# A helical minibinder against a SMODS and SLOG-associating 2TM effector domain

This site asks a binder to follow a long helical surface whose chemistry keeps changing. The target, a SMODS and SLOG-associating 2TM effector domain-containing protein from the Rhizobium/Agrobacterium group, presents a patch built around Tyr19 and Tyr91, a polar middle with Asn27, Asn34 and Arg77, and a hydrophobic stretch running to Phe48.

Target sequence: MVVSPDENGQQLAIEEYKYVRDMLKTNIDIMEKNESLILLAMAAVYGFLIKDLKFEFGHATLSLIVPFALSLFGYLRYRALDRVIGVHNDYLQGIEARHPVFLGWTQFYRKEKEKKSTETSLRSSRDLFWRSLIGGSGAIFLLANTIPLCKN

The binder has 78 residues, with two helices joined by a loop. Helix 1 runs the length of the site, and helix 2 returns past the target's Leu40 and Lys33.

Starting binder: MDFDDDDDDLKKEFKRIKKLDKLTLRQDKLLVAILELIVSVIFKLAKEKGKDDDGFGPLVKVALSEVKDYEDDLEKLL

In silico complex, binder last:
Amino acid sequence: MVVSPDENGQQLAIEEYKYVRDMLKTNIDIMEKNESLILLAMAAVYGFLIKDLKFEFGHATLSLIVPFALSLFGYLRYRALDRVIGVHNDYLQGIEARHPVFLGWTQFYRKEKEKKSTETSLRSSRDLFWRSLIGGSGAIFLLANTIPLCKN
Amino acid sequence: MDFDDDDDDLKKEFKRIKKLDKLTLRQDKLLVAILELIVSVIFKLAKEKGKDDDGFGPLVKVALSEVKDYEDDLEKLL
């Protein structure tokens, strides 16, 4: 007894949907892990500069560009990953619109409506977070160069 | 009866997403390598100045541990 082509097509679509949904979660986890690791690296650099170099006039201030570069790199990586997550979401929405067999996924659509609102708020918060890190690390660099000159 | 010009479009988009996910993982392996290099250089510089683990050593060790743990996680995904 051969399997109906419609049943094979629906089963394949379900498997591909599950894969993309799993990878959506994986890409979100990657974005969060990148954020954590870059913050940790910035903290390690600042800790080294403050404790081990001591604040010597003129020399320590150039090394402060490293945390700024890390924050800028982190922001660019966040933007790339946010775009990747968007592509996954667009695919999932397209599959749900084209294949009504995912009626159980209609209940998922209701939760996704609330999730999208929360996700939009979290995205705005993440963008502000990275801009603040770039601005903050940049300000520290500029102030460190200015303050030692004024003290002498 | 031909099956499904629609299925061809979905397969193209699915293949595109799989390709994108592989690229994302490869880029994250590069990120991990860069972060490991930066933190290792800081650790080496601290040792050359005669600073042991007492200064910021615990923070550097945490950073190295987290980077290596993520490297292992990425290897499992690939």

All structures and changes in binding described here are computed, not measured. Each trial makes substitutions in the template, the best design up to that point, and is compared with it.

## The middle of helix 1

Trial 1 makes one change to the binder: Leu20→Trp. The predicted outcome for binding is a large decline. Leu20 rests against the target's Val84 and Val87, and with tryptophan there the complex cannot be modelled reliably. The indole may be too bulky for this shallow contact. Leucine stays.

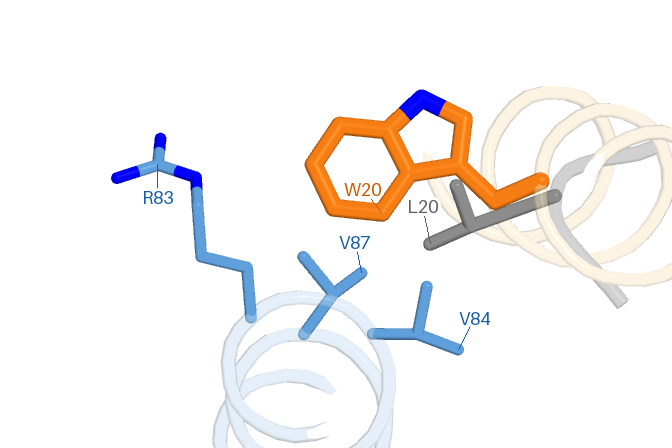
Leu20→Trp beside the target's Arg83, Val84 and Val87, with the old side chain gray, the new one orange and target residues blue. These views use one predicted model apiece and draw its polar contacts as dashes; the text goes by what most predictions agree on, which may be fewer bonds.

Trial 2, Asp28→Asn, is predicted to bind better than the template. Asp28 forms a salt bridge with the target's Arg77 and a hydrogen bond to its Asn34. The amide gives up the salt bridge, keeps the hydrogen bond and settles against the target's Ile30. Nearby, the binder's Leu31 reaches that arginine and its Leu74 reaches that isoleucine. A neutral group may be easier to bury beside a hydrocarbon side chain than a carboxylate is. Asn28 enters the template.

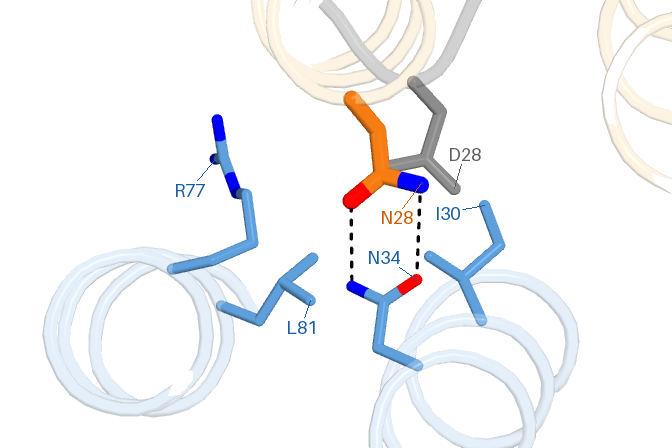
Asp28→Asn among the target's Ile30, Asn34, Arg77 and Leu81.

## The tyrosine patch and the loop

The Phe14→Arg variant of trial 3 shows much poorer predicted binding. The binder's Phe14 sits among the target's Glu16, Tyr19, Val20 and Tyr91. Arginine could in principle pair with the glutamate, but no dependable bound structure emerges. A charge is probably ill suited to this largely nonpolar pocket, and the substitution is dropped.

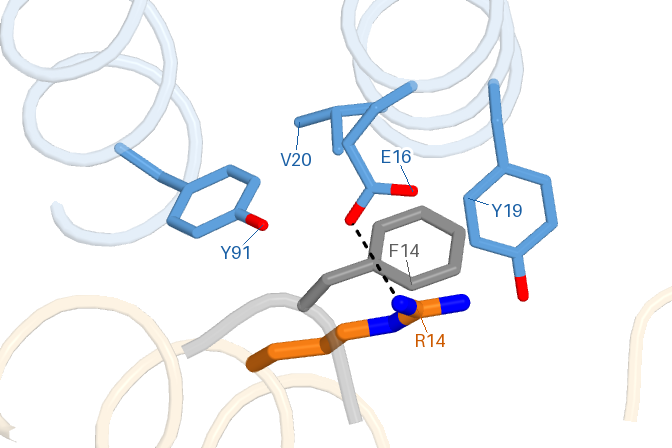
Phe14→Arg with the target's Glu16, Tyr19, Val20 and Tyr91.

Trial 4 changes the same position: Phe14→Met. The predicted outcome is a decline. Methionine reaches the same target residues as phenylalanine, and the binder's Asp21 even gains a hydrogen bond to the target's Tyr19, so the contacts do not explain the loss. The template keeps Phe14.

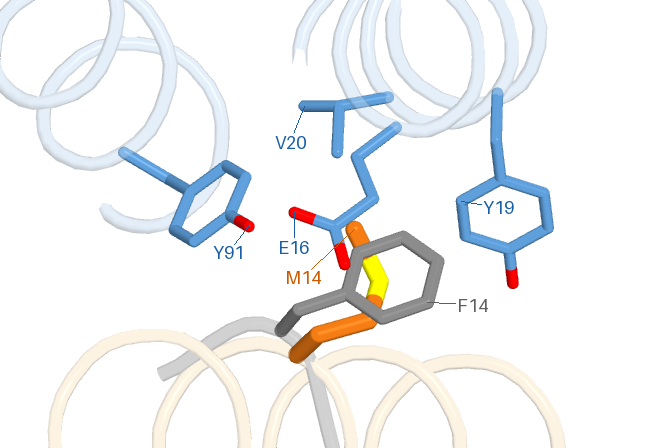
Phe14→Met with the target's Glu16, Tyr19, Val20 and Tyr91.

Against the template, Lys51→Met in trial 5 comes out better in the prediction. The binder's loop lysine lies against the target's Asp52 without a salt bridge. Methionine keeps that contact and extends to the target's Phe48 and the target's own Lys51, while the binder's Lys49 shifts toward the same phenylalanine and aspartate. An uncharged, flexible chain plausibly covers the aromatic ring better and avoids placing one lysine near another. Met51 is carried forward.

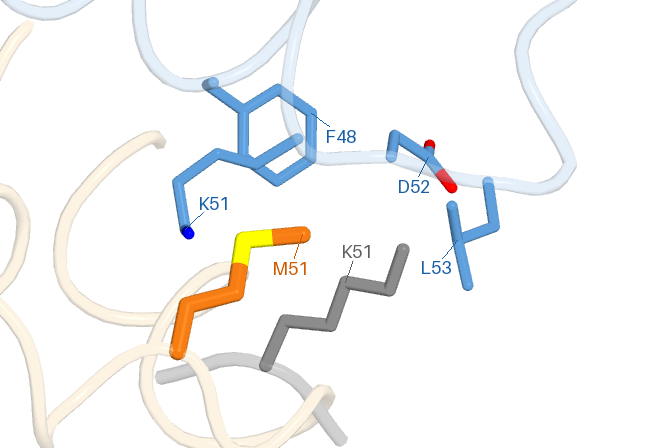
The binder's Lys51→Met beside the target's Phe48, Lys51, Asp52 and Leu53.

In trial 6, the variant combining Phe14→Tyr, Met51→His, Glu66→Leu and Leu74→Phe shows far poorer predicted binding. Together these add a hydroxyl in the tyrosine patch, make the loop more polar, remove the carboxylate paired with the target's Lys33 and enlarge the side chain facing its Ile30. The bound arrangement is too uncertain to single out a cause, and none is kept.

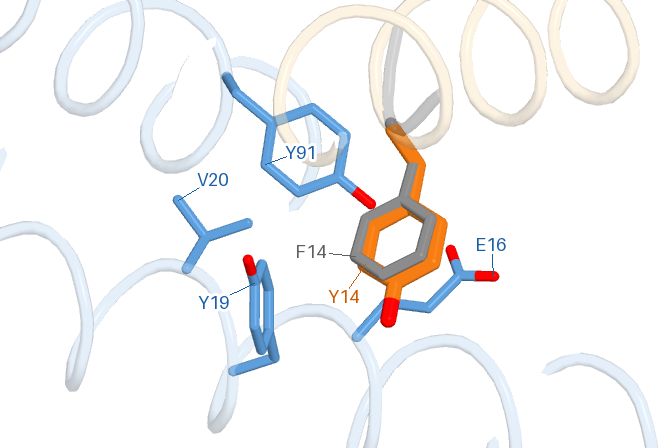
Phe14→Tyr with the target's Glu16, Tyr19, Val20 and Tyr91.

Trial 7 makes the change Phe14→Met again, now alongside Met51. The predicted outcome is a decline. Methionine still touches all of phenylalanine's partners, but the binder's Leu10 loses the target's Arg98. A flexible chain may brace this end of the helix slightly differently from a ring, though the evidence is thin. Phe14 remains.

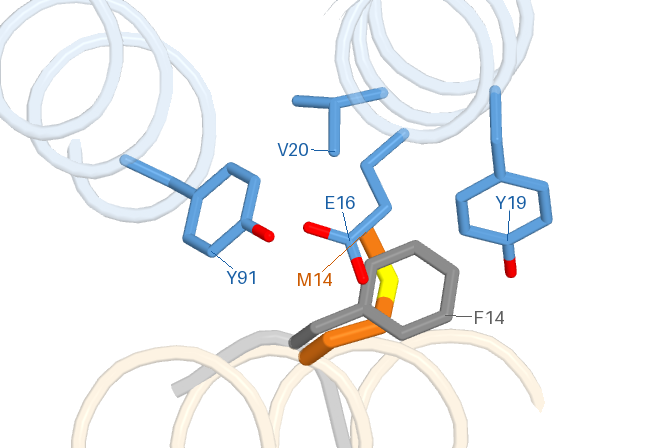
Phe14→Met against the target's Glu16, Tyr19, Val20 and Tyr91.

## Helix 1 from Asp21 to the amino terminus

Trial 8, Asp21→Asn, is predicted to be far worse than the template. The binder's Asp21 lies against the target's Met23 and hydrogen-bonds to its Asn27 and His88. The amide yields no trustworthy complex despite being nearly the same size. This suggests that the position needs the negative charge, or both oxygens as acceptors. The swap that helps at position 28 does not transfer, and Asp21 stays.

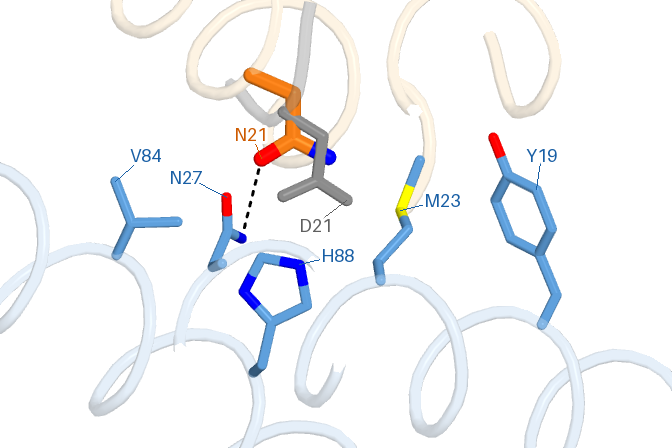
Asp21→Asn among the target's Tyr19, Met23, Asn27, Val84 and His88.

The trial 9 variant, with Leu10→Tyr, Phe14→Trp, Lys18→Pro and Gln27→Phe, shows much poorer predicted binding. Larger rings go into the tyrosine patch, proline replaces a helical residue facing the target's Tyr19, and the glutamine that hydrogen-bonds to its Arg77 is removed. Proline tends to break helices, but without a credible model of the complex any of these could be responsible. All are discarded.

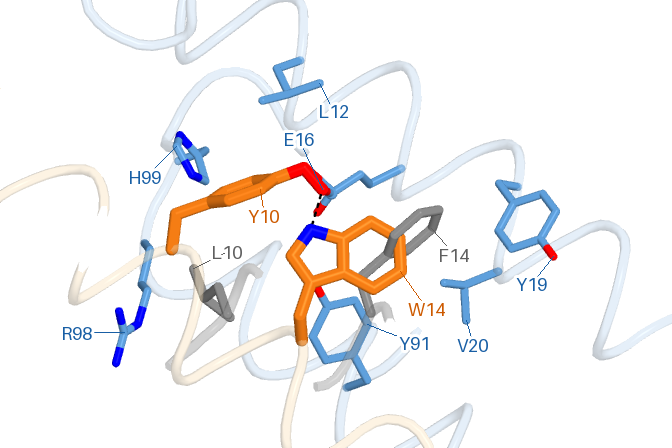
Phe14→Trp and Leu10→Tyr near the target's Leu12, Glu16, Tyr19, Val20, Tyr91, Arg98 and His99.

Trial 10 makes one change: Leu10→His. The predicted outcome is essentially no change. Leucine touches the target's Arg98, whereas histidine hydrogen-bonds to its Glu16 and Arg98 and also meets its Tyr91. The new bonds may only repay the cost of taking these polar groups out of water. Leu10 is retained.

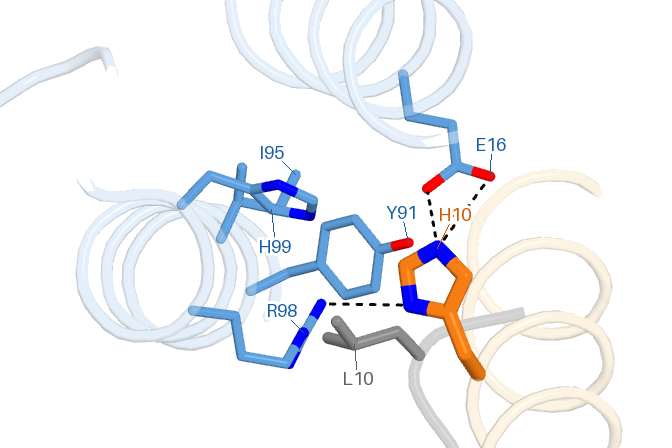
Leu10→His with the target's Glu16, Tyr91, Ile95, Arg98 and His99.

In trial 11, Asp5→Trp is predicted to be about equivalent to the template. Asp5 has no persistent partner, and tryptophan only grazes the target's Tyr91 and Arg98. The position seems too peripheral for a large ring to bury useful surface, and the template is unchanged.

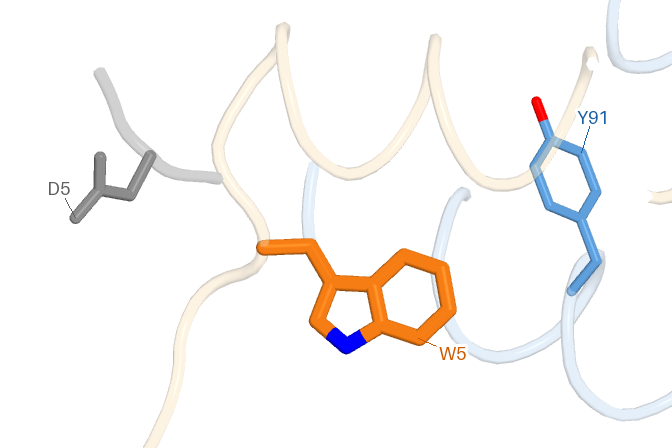
Asp5→Trp near the target's Tyr91, with the old binder laid onto the new pose.

## Around the target's Arg77 and Lys33

The trial 12 variant, carrying Thr24→Asn, Ile34→Thr, Val67→Ile and Tyr70→Glu, shows better predicted binding. Thr24 only skims the target. Asn24 hydrogen-bonds to the target's Asn27 and Arg77, adds a backbone hydrogen bond to that arginine and rests on the target's Val84, although the binder's Asp21 loses its bond to that asparagine.

Glu70 keeps the tyrosine's contacts with the target's Lys33 and Leu37, bringing a negative charge near the lysine but losing a hydrogen bond to the target's Asn34. The binder's positions 34 and 67 make little or no contact before or after. Asn24 is an attractive explanation, but no variant isolates it. All four substitutions enter the template.

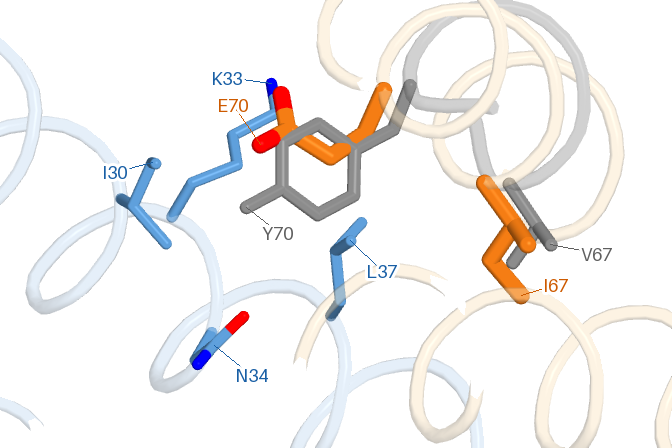
Tyr70→Glu and Val67→Ile near the target's Ile30, Lys33, Asn34 and Leu37.

Trial 13 changes the binder with Asn28→Gln, Leu35→Gly, Asp53→Gly and Glu66→Met. The predicted outcome is a decline. Gln28 preserves the hydrogen bonds that Asn28 now makes to the target's Asn34 and Arg77. Gly35, however, abandons the target's Leu37 and Ile38, and Gly53 loses a salt bridge to the target's Lys51. Met66 touches the target's Ser36 and Leu40 but cannot pair with its Lys33. The lost packing and ion pairs could each contribute, and the set is rejected.

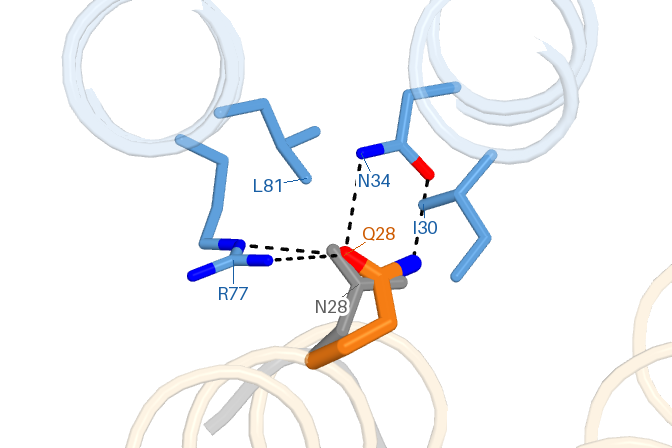
Asn28→Gln among the target's Ile30, Asn34, Arg77 and Leu81.

## The hydrophobic contacts at either end

Trial 14 applies Phe14→Met to the updated template, and the two are predicted to be about equivalent. Methionine keeps the target's Glu16, Tyr19 and Tyr91 but loses its Val20, and the binder's Asp6 and Leu10 no longer lie against the target's Arg98. The contacts do not explain why methionine is tolerated here when it was not earlier. Phe14 stays.

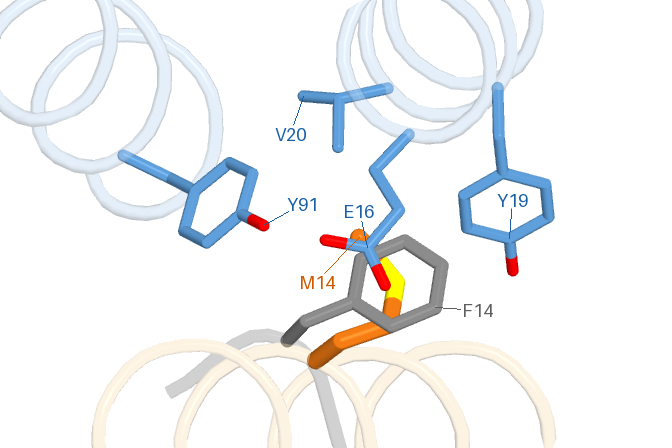
Phe14→Met beside the target's Glu16, Tyr19, Val20 and Tyr91.

In trial 15, the variant with Asp7→Ser, Ile17→Ser, Lys49→Leu and Phe56→Trp shows far poorer predicted binding. Ile17 lies against the target's Val87, His88 and Tyr91, whereas serine only brushes the histidine, and the binder's Phe14 loses part of its pocket too. Leu49 gives up the target's Phe48 and a salt bridge to its Asp52. Trp56 stays on the target's Gly47 and Phe48 and hydrogen-bonds to the backbone of its Ala44, while position 7 has little contact to lose. Weakened anchoring at both ends is a likely cause, but the effects cannot be separated. None is kept.

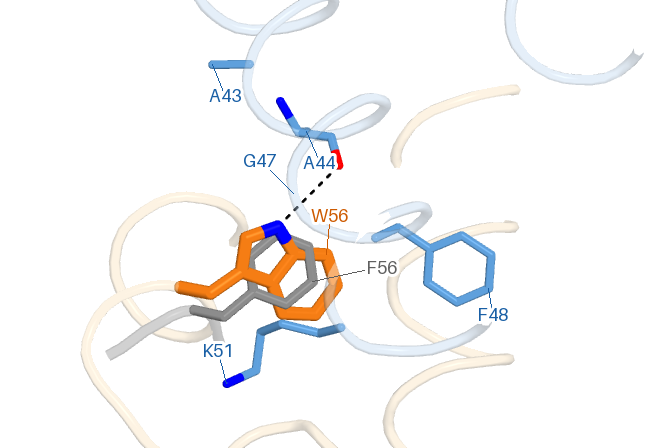
Phe56→Trp with the target's Ala43, Ala44, Gly47, Phe48 and Lys51.

Trial 16 makes one change: Ile42→Ala. The predicted outcome is a decline. Isoleucine spans the target's Ala44, Val45 and Phe48, while alanine scarcely reaches the phenylalanine. The binder's Ala46 moves onto that ring, but apparently cannot make up for the lost hydrophobic volume. Ile42 remains.

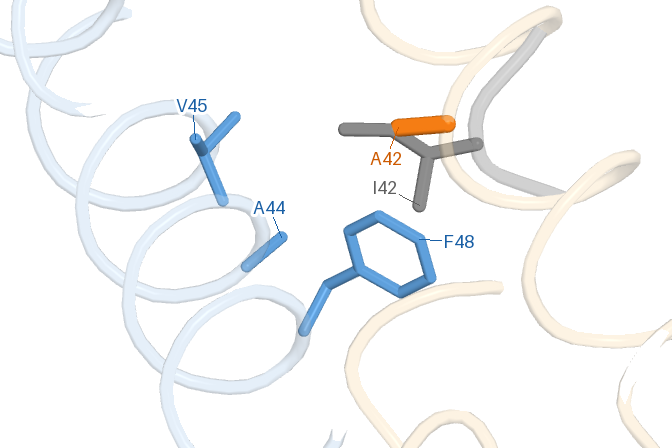
Ile42→Ala against the target's Ala44, Val45 and Phe48.

Trial 17 combines Leu10→Val, Phe14→Met, Val39→Leu and Phe56→Tyr, and is predicted to bind about as well as the template. Val10 withdraws from the target's Tyr91, Ile95 and Arg98, and Met14 misses its Val20. At the other end, Leu39 extends from the target's Ala41 to its Ala44, and Tyr56 hydrogen-bonds to the backbone of the latter. Gains and losses may cancel, or each may be small. The template is unchanged.

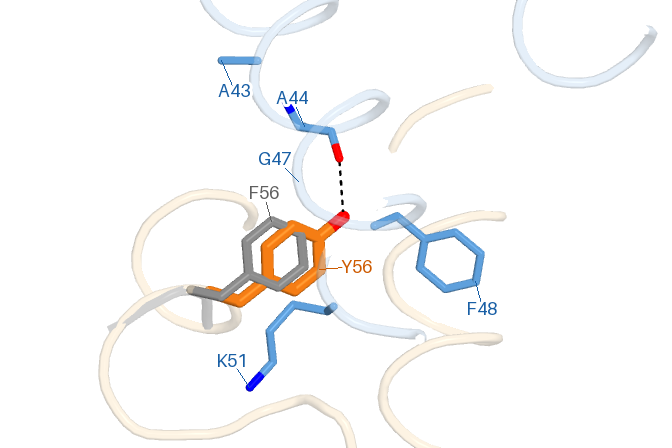
Phe56→Tyr with the target's Ala43, Ala44, Gly47, Phe48 and Lys51.

## What the target wants from a binder

The best design is the trial 12 template, which carries Thr24→Asn, Asp28→Asn, Ile34→Thr, Lys51→Met, Val67→Ile and Tyr70→Glu. Its interface is modelled with confidence, and it is predicted to bind far better than the starting design.

Best design: MDFDDDDDDLKKEFKRIKKLDKLNLRQNKLLVATLELIVSVIFKLAKEKGMDDDGFGPLVKVALSEIKDEEDDLEKLL

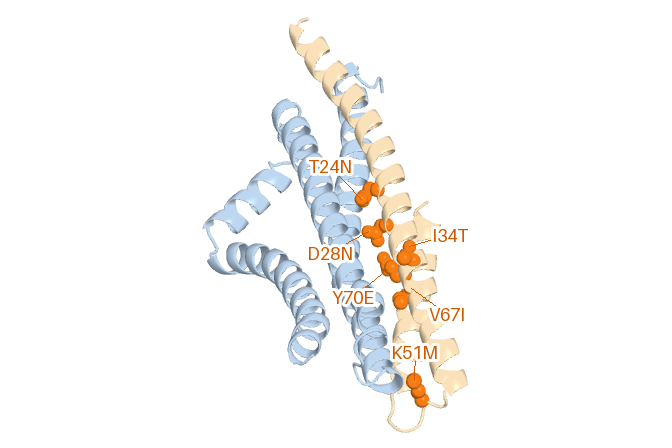
The whole final complex, with the target pale blue, the binder pale orange and side chains that differ from the start as orange spheres.

At the tyrosine patch, the predictions favor phenylalanine at binder position 14, with methionine at best equal, and leucine at 20. In the polar middle they favor a carboxylate at 21, facing the target's His88, but a neutral amide at 28, between its Ile30, Asn34 and Arg77. Near the target's Phe48 they favor a substantial hydrophobic side chain at 42 and methionine over lysine at 51.

Support for the binder's Asn24, hydrophobic Ile17 and Leu35, and the salt bridges from Lys49, Asp53 and Glu66 comes from contacts and combined substitutions, so it is less certain. Binder positions 5 and 10 tolerate the single changes tried without predicted gain. The predictions argue against arginine at 14, tryptophan at 20, asparagine at 21 and alanine at 42.